# Side-chain changes in a minibinder for a Bacteroidota helix-turn-helix transcriptional regulator

The target is a helix-turn-helix transcriptional regulator from Bacteroidota, or possibly one domain of it.

Target sequence: MLHNDQINSLYISLGSRIKEEREKAKLKQTKFAELLNISRASLVNIEKGRQRAPLHVLYEIARLLKLSIIDLLPVFEFIDQNIDKNIQKEIEKKSAGKEELQQKLLDFVKSNIKPTKP

Starting binder: SKEERKKLIEELKAELRAVMRAYHRIEERIIERAKEEGFSEEAIEILREVMRIFIKEAYELLTILIKELLEAA

Structure prediction before any mutation:
Amino acid sequence: MLHNDQINSLYISLGSRIKEEREKAKLKQTKFAELLNISRASLVNIEKGRQRAPLHVLYEIARLLKLSIIDLLPVFEFIDQNIDKNIQKEIEKKSAGKEELQQKLLDFVKSNIKPTKP
Amino acid sequence: SKEERKKLIEELKAELRAVMRAYHRIEERIIERAKEEGFSEEAIEILREVMRIFIKEAYELLTILIKELLEAA
């Protein structure tokens, strides 16, 4: 598992979420950057995942967009993408040699495991 | 400021705890559904072990996320 790739994917997804929610709030980049007291160039780079917003900026983004910081963080998408494969591997491992049990478990998990936001 | 940063960190930790509570509720629901569908005790135990691995990995990923956010300048 490449740690750097996970971190880069995180910031790309985070930036995309910030852009999406800013557009839903009908805020232009220039105005949003002004409200955040950062440059428009910095906001553009944050939304593209090229620049990593400090924690206090992320909280201010969330506050302006009327979201919790957890709503901005791609926690559930990130976990879903990385965990589903691991769950399948563990079921196959623990049910090895029991094909009918294994298939039943895989089908069940596929239908029933999806994390939800708190 | 230093005080302001400490406050944000405690808020982030509280939100992490809420996420972990949600994952534990998901585990409980999944086990309940498996019992309702008539899964054997062997199958349910495999699901428990798998769900606990899932929750542990989710916690580790959230910890990595928090460390990255705290280290961003």

Every structure here, and every gain, loss or tie in binding, is a computed estimate rather than a measurement.

## The binder's turn and the ends of its helices

The first design makes the change Ala43Gly early in the binder's second helix, where the alanine only grazes target Leu101 and Leu105. It is predicted to bind much more tightly and becomes the running best. Glycine is just as marginal a contact, but binder Leu12 now reaches target Leu55 and Ile69, and binder Val50 reaches target Lys94. Removing the methyl group may let the whole binder settle differently, though local contacts do not explain so large a gain.

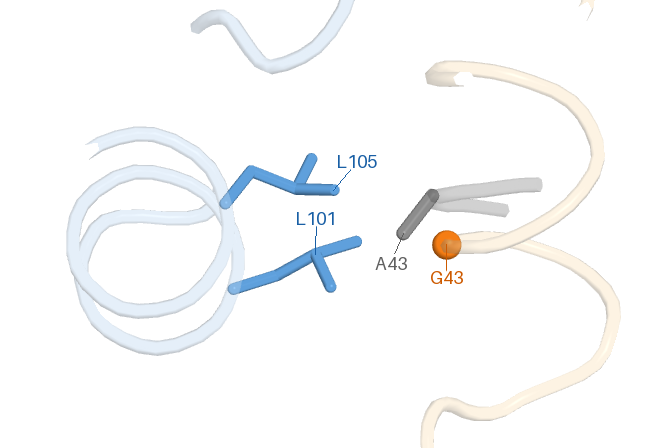
Ala43Gly beside target Leu101 and Leu105, with the old side chain gray, the new one orange and target residues blue. Only one of the repeated predictions is pictured each time, with dashes for its possible hydrogen bonds; a bond that most other predictions lack is treated as absent in the text.

Glu11Met replaces a first-helix glutamate that lightly brushes target Tyr59. The change is expected to hurt badly and is dropped. Methionine does lie against the tyrosine, but far away binder Glu57 loses its hydrogen bond to the backbone of target Asp84. A closer local contact may have come at the cost of fit elsewhere.

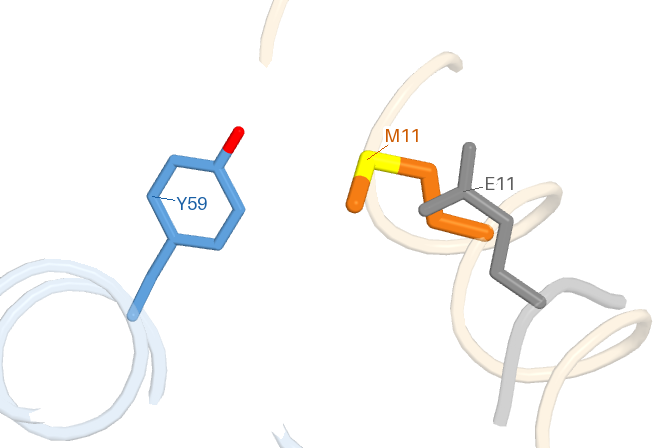
Glu11Met next to target Tyr59.

Ile9Trp, Phe54Tyr and Ala73Val come together. Binder Ile9 has no lasting contact, Phe54 rests on target Ile83 and Ile87, and the terminal Ala73 skims target Pro54. Predicted binding is much weaker, so the running best stays. Trp9 finds no partner, Val73 meets Pro54, and Tyr54 moves over to target Ile79 and Pro115. Leaving the isoleucine pair could be costly, but the blame cannot be assigned to one change.

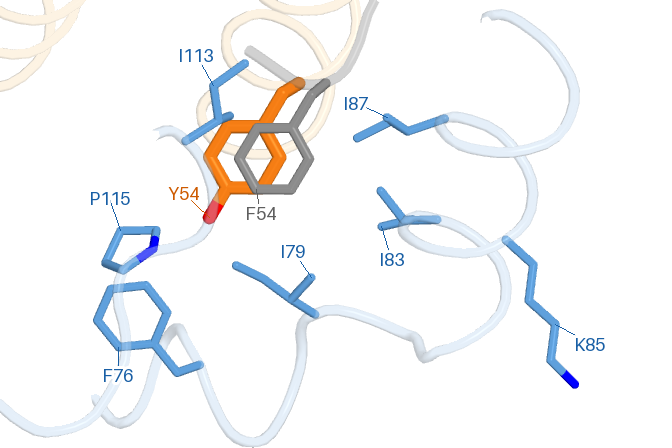
Phe54Tyr among target Ile79, Ile83, Ile87 and Pro115.

In the turn between the binder's helices, Phe39Trp enlarges a ring that sits against target Lys104, Leu105 and Phe108. This is predicted to weaken binding and is not kept. Tryptophan has the same partners, while binder Glu37 loses target Phe108 and binder Leu8 and Leu12 lose target Leu55. The larger ring probably nudges the binder out of position.

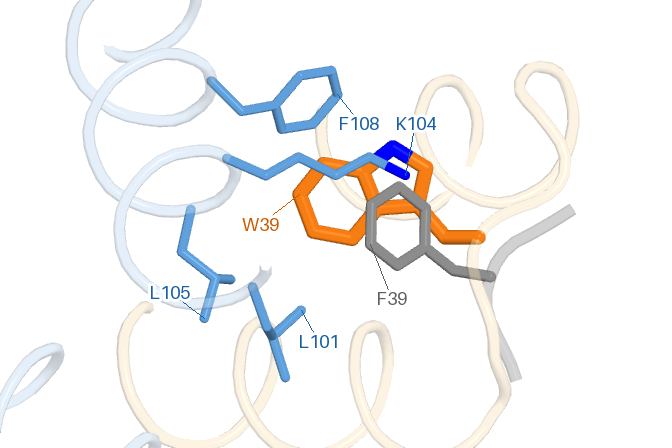
Phe39Trp with target Leu101, Lys104, Leu105 and Phe108.

## Along the binder's second helix

The next design combines Ala58Thr, Leu65Val and Leu70Tyr. Binder Ala58 touches target Ile79, Leu65 touches target Leu10 and Phe78, and Leu70 just reaches target Leu55. Together the changes are expected to hurt, and they are set aside. Thr58 keeps Ile79, Val65 trades Phe78 for target Leu73, and Tyr70 has no stable contact. Threonine and valine both branch close to the backbone and suit helices less well than the residues they replace, which may contribute.

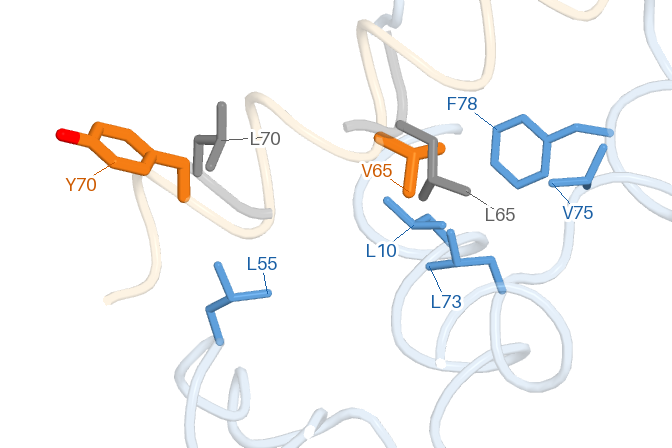
Leu65Val and Leu70Tyr near target Leu10, Leu55, Leu73 and Phe78.

Ile26Phe, Glu49Ser and Leu61Val follow. Binder Ile26 makes no regular contact, Glu49 forms a salt bridge with target Lys94, and Leu61 spans target Phe78, Ile79, Asn82 and Ile83. The design is predicted to bind more tightly and takes over as the running best. Phe26 grazes target Asn112, Ser49 hydrogen-bonds to target Glu90, and Val61 sits against target Val75, Phe78 and Ile79. Serine removes a negative charge near Glu90 and valine has wholly nonpolar partners, so either could help, but neither is tested alone.

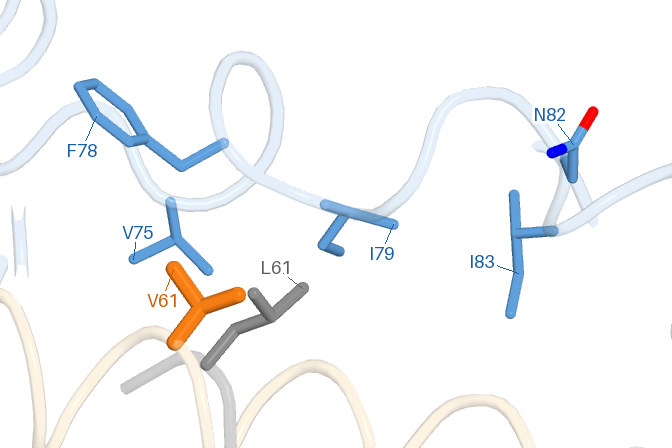
Leu61Val among target Val75, Phe78, Ile79, Asn82 and Ile83.

Ala73Ser alters the binder's last residue, which now has no consistent contact with the target. Predicted binding is essentially unchanged, and the running best stands. The serine touches target Leu55 and hydrogen-bonds to its backbone. At a chain end, such a bond may do little more than replace one to water.

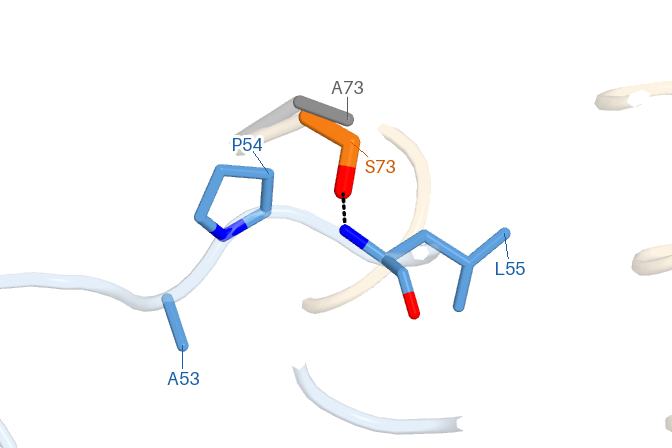
Ala73Ser beside target Ala53, Pro54 and Leu55.

Ala73Ser returns with Ala58Val and Ile64Ser. Binder Ala58 is at the edge of contact with target Val75, Ile64 leans on target Leu2, and Ala73 is again free. This set is predicted to strengthen binding, and all three changes enter the running best. Val58 lightly meets target Val75 and Ile79, Ser64 only skims target Met1 and Leu2, and Ser73 repeats its bond. Binder Leu70 also gains target Leu55. Since Ala73Ser alone is neutral, the benefit probably involves position 58 or 64, although their faint contacts do not show how.

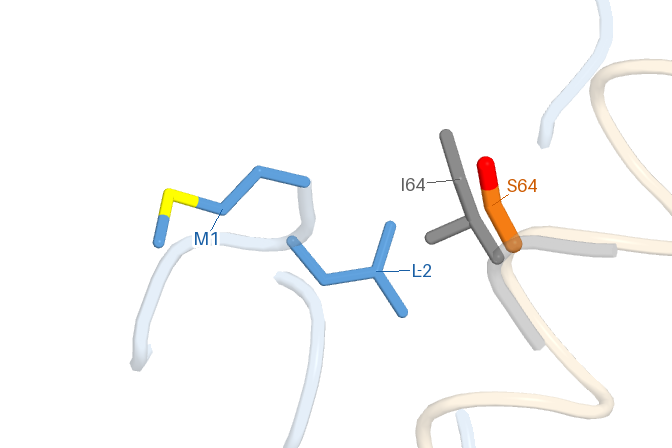
Ile64Ser near target Met1 and Leu2.

## The surfaces around target Leu105 and Leu73

Another design carries Leu12Phe, Arg29Ala and Ile46Leu. Binder Leu12 contacts target Ile69 and Ile70 and makes a backbone hydrogen bond with target Tyr59. Binder Arg29 has no steady partner, and Ile46 nestles among target Ile91, Lys94, Ser95 and Leu105. A large weakening of binding is predicted, and nothing is kept. Phe12 retains the bond and gains target Leu55 but loses Ile70, Ala29 remains out of contact, and Leu46 loses Ser95. Both interface changes preserve nonpolar character, which suggests that shape matters at one or both sites.

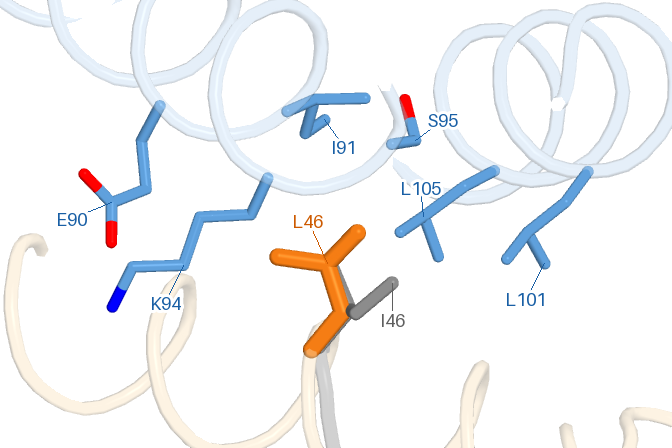
Ile46Leu among target Ile91, Lys94, Ser95 and Leu105.

Arg33Lys, Ile53Leu and Leu65Gln are made together. Binder Arg33 lies on target Phe108 and hydrogen-bonds to target Asn112, Ile53 touches target Glu90, and Leu65 contacts target Leu10, Leu73, Pro74 and Phe78. The design is predicted to bind about as well as the running best, which remains in place. Lys33 and Leu53 preserve the old contacts. Gln65 gives up Phe78 but hydrogen-bonds to the backbone of Pro74, perhaps offsetting the cost of a polar group in nonpolar surroundings.

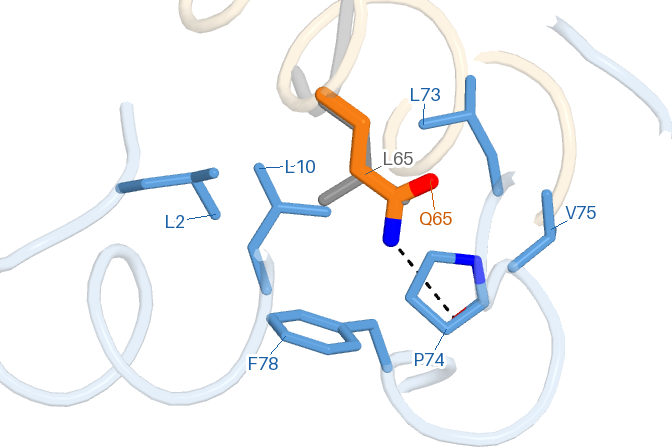
Leu65Gln with target Leu10, Leu73, Pro74 and Phe78.

Next come Phe26Leu, Glu57Thr and Leu65Met. Binder Phe26 brushes target Asn112, and Leu65 occupies the patch just described. Binder Glu57 touches target Ile79, Asp80 and Ile83, bonding to the backbone of Asp80 while sitting near its negative charge. The changes are expected neither to help nor to hurt, and are not adopted. Leu26 meets target Pro118, Met65 adds target Val75, and Thr57 keeps only the isoleucines. Losing the hydrogen bond and relieving the repulsion may roughly cancel.

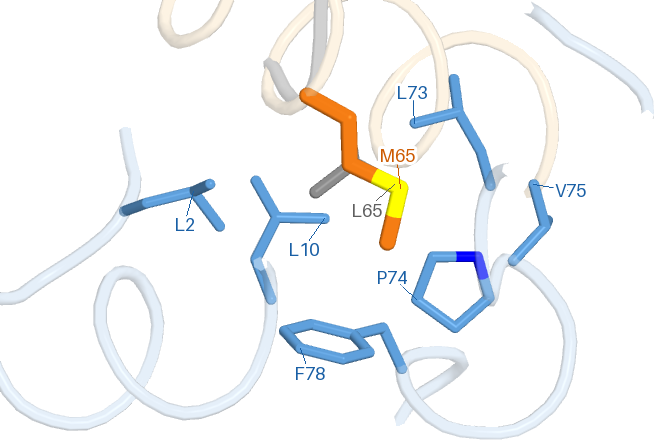
Leu65Met with target Leu10, Leu73, Pro74, Val75 and Phe78.

Tyr23Leu, Gly38Asp and Phe54Asn remove two aromatic rings and put a charge in the turn. Binder Tyr23 hydrogen-bonds to the backbone of target Thr116 and rests on target Pro118. Binder Gly38 grazes target Lys104, and Phe54 by now only skirts target Ile79 and Pro115. This design is predicted to bind more weakly and is discarded. Leu23 loses the target altogether, Asp38 forms no salt bridge with Lys104, and Asn54 touches Pro115. The lost hold on the target's tail is a plausible cause, as is replacing a glycine that may help the turn bend.

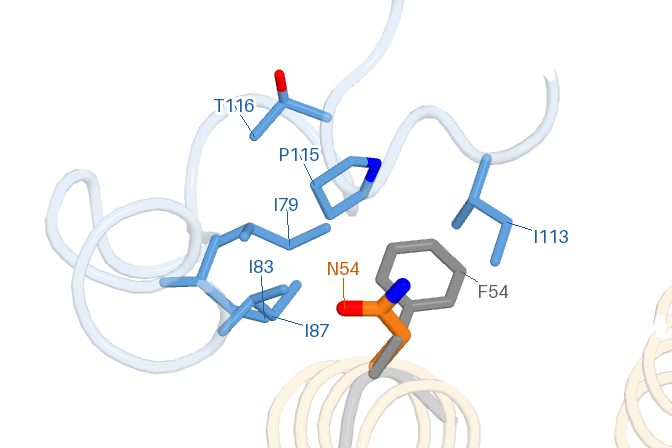
Phe54Asn near target Ile79, Ile83, Ile113 and Pro115.

Ile9Val, Arg33Glu and Leu47Ala shorten three binder side chains. Ile9 is in faint contact with target Leu55, Arg33 engages target Phe108 and Asn112, and Leu47 lies against target Leu105 and Phe108. Predicted binding holds level, leaving the running best as it is. Val9 behaves like the isoleucine, Glu33 keeps Phe108 without the Asn112 bond, and Ala47 scarcely reaches Leu105. The lost contacts appear dispensable, possibly because binder Phe39 covers the same surface and now adds target Leu101.

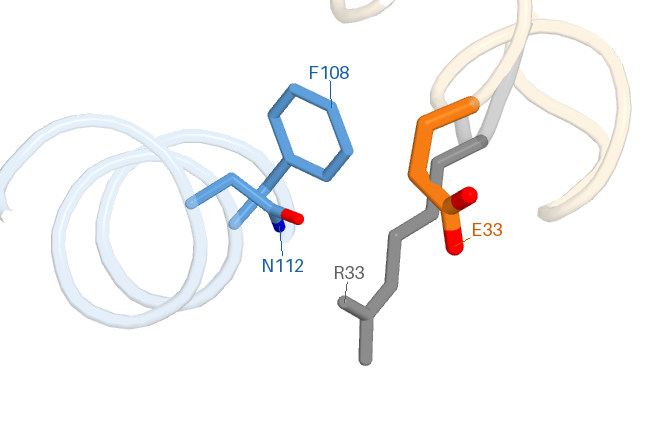
Arg33Glu beside target Phe108 and Asn112.

Leu65Met is then made alone, replacing the leucine that meets target Leu10, Leu73, Pro74 and Phe78. It is expected to make no real difference and is not carried forward. Methionine keeps those partners and adds target Val75, while binder Leu69 loses target Leu73. The patch seems to accept either side chain, and the extra reach brings no net benefit.

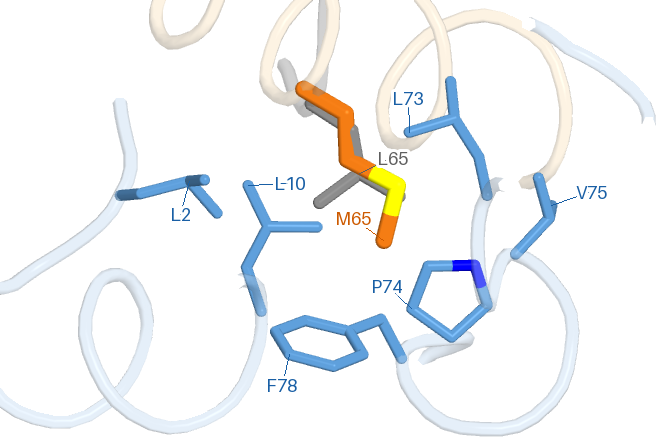
Leu65Met against target Leu10, Leu73, Pro74, Val75 and Phe78.

## The region around target Ile79 and its flanks

Glu11Met and Phe54Tyr reappear, joined by Glu57Ala. In this running best, binder Glu11 lies against target Tyr59, Phe54 skirts target Ile79 and Pro115, and Glu57 contacts target Ile79, Asp80 and Ile83. Binding is predicted to stay much the same, so the changes are left out. Met11 keeps Tyr59, Tyr54 finds target Ile113, and Ala57 just brushes Ile83. The earlier penalty for Glu11Met therefore seems to depend on context. Binder Glu57 has already left target Asp84, so that bond is no longer there to lose, though the companion changes could also mask a cost.

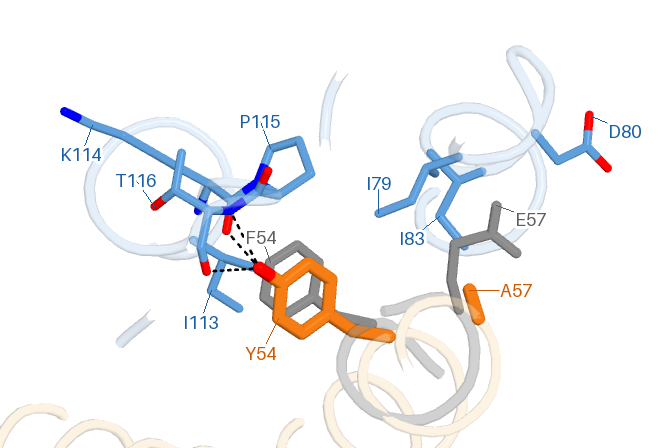
Phe54Tyr and Glu57Ala near target Ile79, Asp80, Ile83, Ile113 and Pro115.

Glu37Ala, Ile53Leu and Val61Ala form another design. Binder Glu37 touches target Phe108 and makes a backbone hydrogen bond with target Lys104, Ile53 meets target Glu90, and Val61 meets target Val75, Phe78 and Ile79. The prediction is neither tighter nor weaker binding, and the running best is retained. Ala37 keeps the bond, which needs no particular side chain, and Leu53 shifts to target Ile83 and Asn86. Ala61 still reaches Phe78 and Ile79, suggesting that a small residue suffices there.

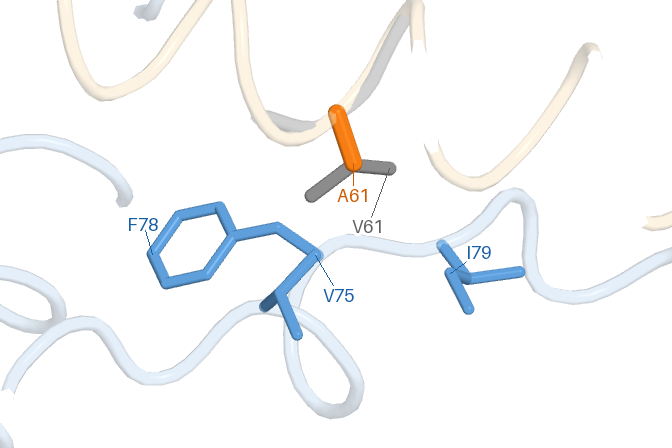
Val61Ala against target Val75, Phe78 and Ile79.

Ile53Tyr, Val61Tyr and Ser73Trp introduce three large rings. Binder Ile53 and Val61 start from those same contacts, and Ser73 is bonded to the backbone of target Leu55. The set is predicted to weaken binding and is dropped. Tyr53 adds target Asn86, Tyr61 keeps only target Phe78, and Trp73 spreads over target Pro54, Leu55 and His56 without the hydrogen bond. Binder Ser49 also loses its bond to target Glu90. Tyrosine may be too bulky for the spot that valine fills, though the other rings could share the blame.

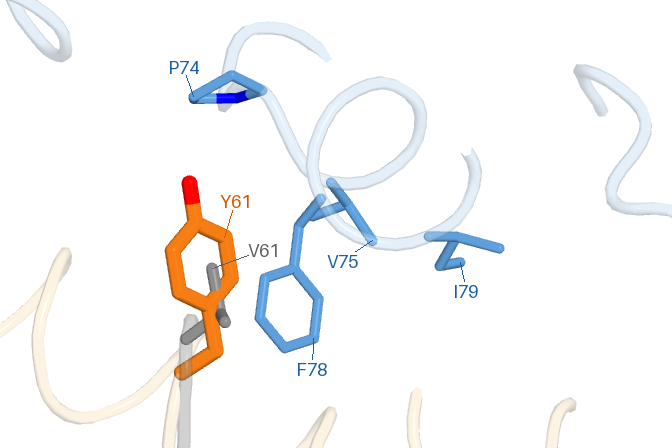
Val61Tyr beside target Pro74, Val75, Phe78 and Ile79.

Glu37Tyr, Ile46Leu and Glu68Asp touch widely separated sites. Binder Glu37 engages target Lys104 and Phe108, Ile46 sits among target Ile91, Lys94, Ser95 and Leu105, and Glu68 lies along target Leu2, Ile7 and Leu10. These changes are expected to hurt severely, and the running best is unchanged. Tyr37 touches the same residues without the backbone bond, and Leu46 loses Ile91. Asp68 exchanges its nonpolar contacts for a hydrogen bond to target Tyr11 and a salt bridge with target Arg52. Both designs containing Ile46Leu show large predicted losses, which makes that change a suspect without isolating it.

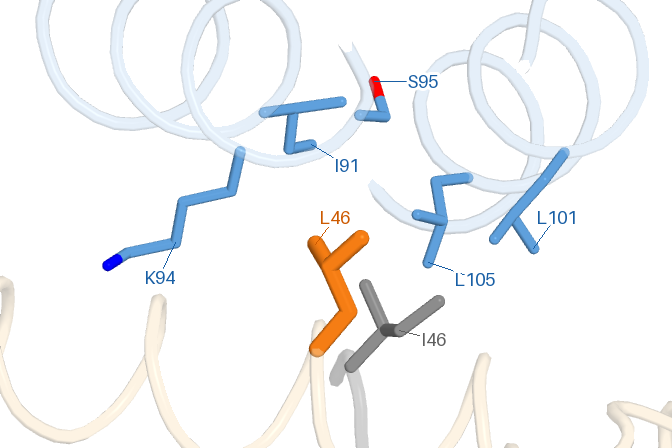
Ile46Leu with target Ile91, Lys94, Ser95, Leu101 and Leu105.

## What this target wants from a binder

The best design overall carries Ile26Phe, Ala43Gly, Glu49Ser, Ala58Val, Leu61Val, Ile64Ser and Ala73Ser. It is predicted to bind much more tightly than the start, with a confidently modelled interface.

Final binder: SKEERKKLIEELKAELRAVMRAYHRFEERIIERAKEEGFSEEGIEILRSVMRIFIKEVYEVLTSLIKELLEAS

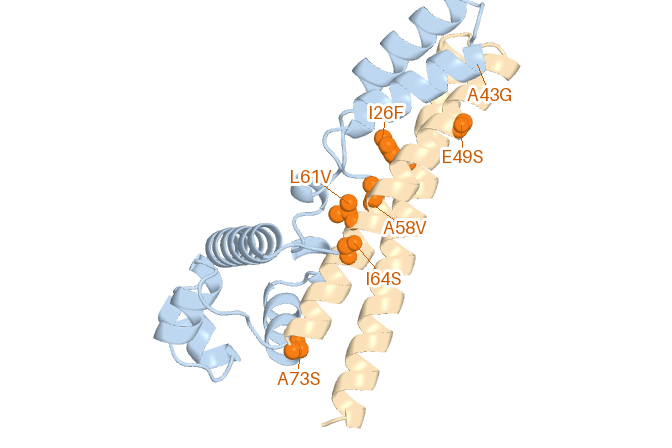
The final complex, with the target pale blue, the binder pale orange and the side chains that differ from the start as orange spheres.

The predictions favor a long, mostly nonpolar face with closely fitted side chains. At the turn, binder Ile30, Phe39, Ile46 and Val50 cover the target surface formed by Ile87, Ile91, Leu105, Phe108 and Ile113. Glycine at binder position 43 is the only change with a predicted gain on its own, and phenylalanine is preferred to tryptophan at 39.

At the other end, binder Leu8 and Leu12 hold the region around target Leu55, Tyr59 and Ile70, while Leu65 and Leu69 meet target Leu73. Position 65 accepts methionine as well as leucine. Between the ends, valine or alanine at binder position 61 appears to suit target Phe78 and Ile79. On evidence from combined changes, the predictions also favor keeping binder Tyr23 on the target's tail and Ser49 opposite target Glu90, while binder positions 33, 47 and 57 tolerate quite different side chains.

Changes to treat warily are leucine at binder position 46, large rings at 12 or 61, and methionine at 11, whose effect varies with context. An added hydrogen bond or salt bridge is not enough reason to keep a change, because several appear in designs with no predicted gain.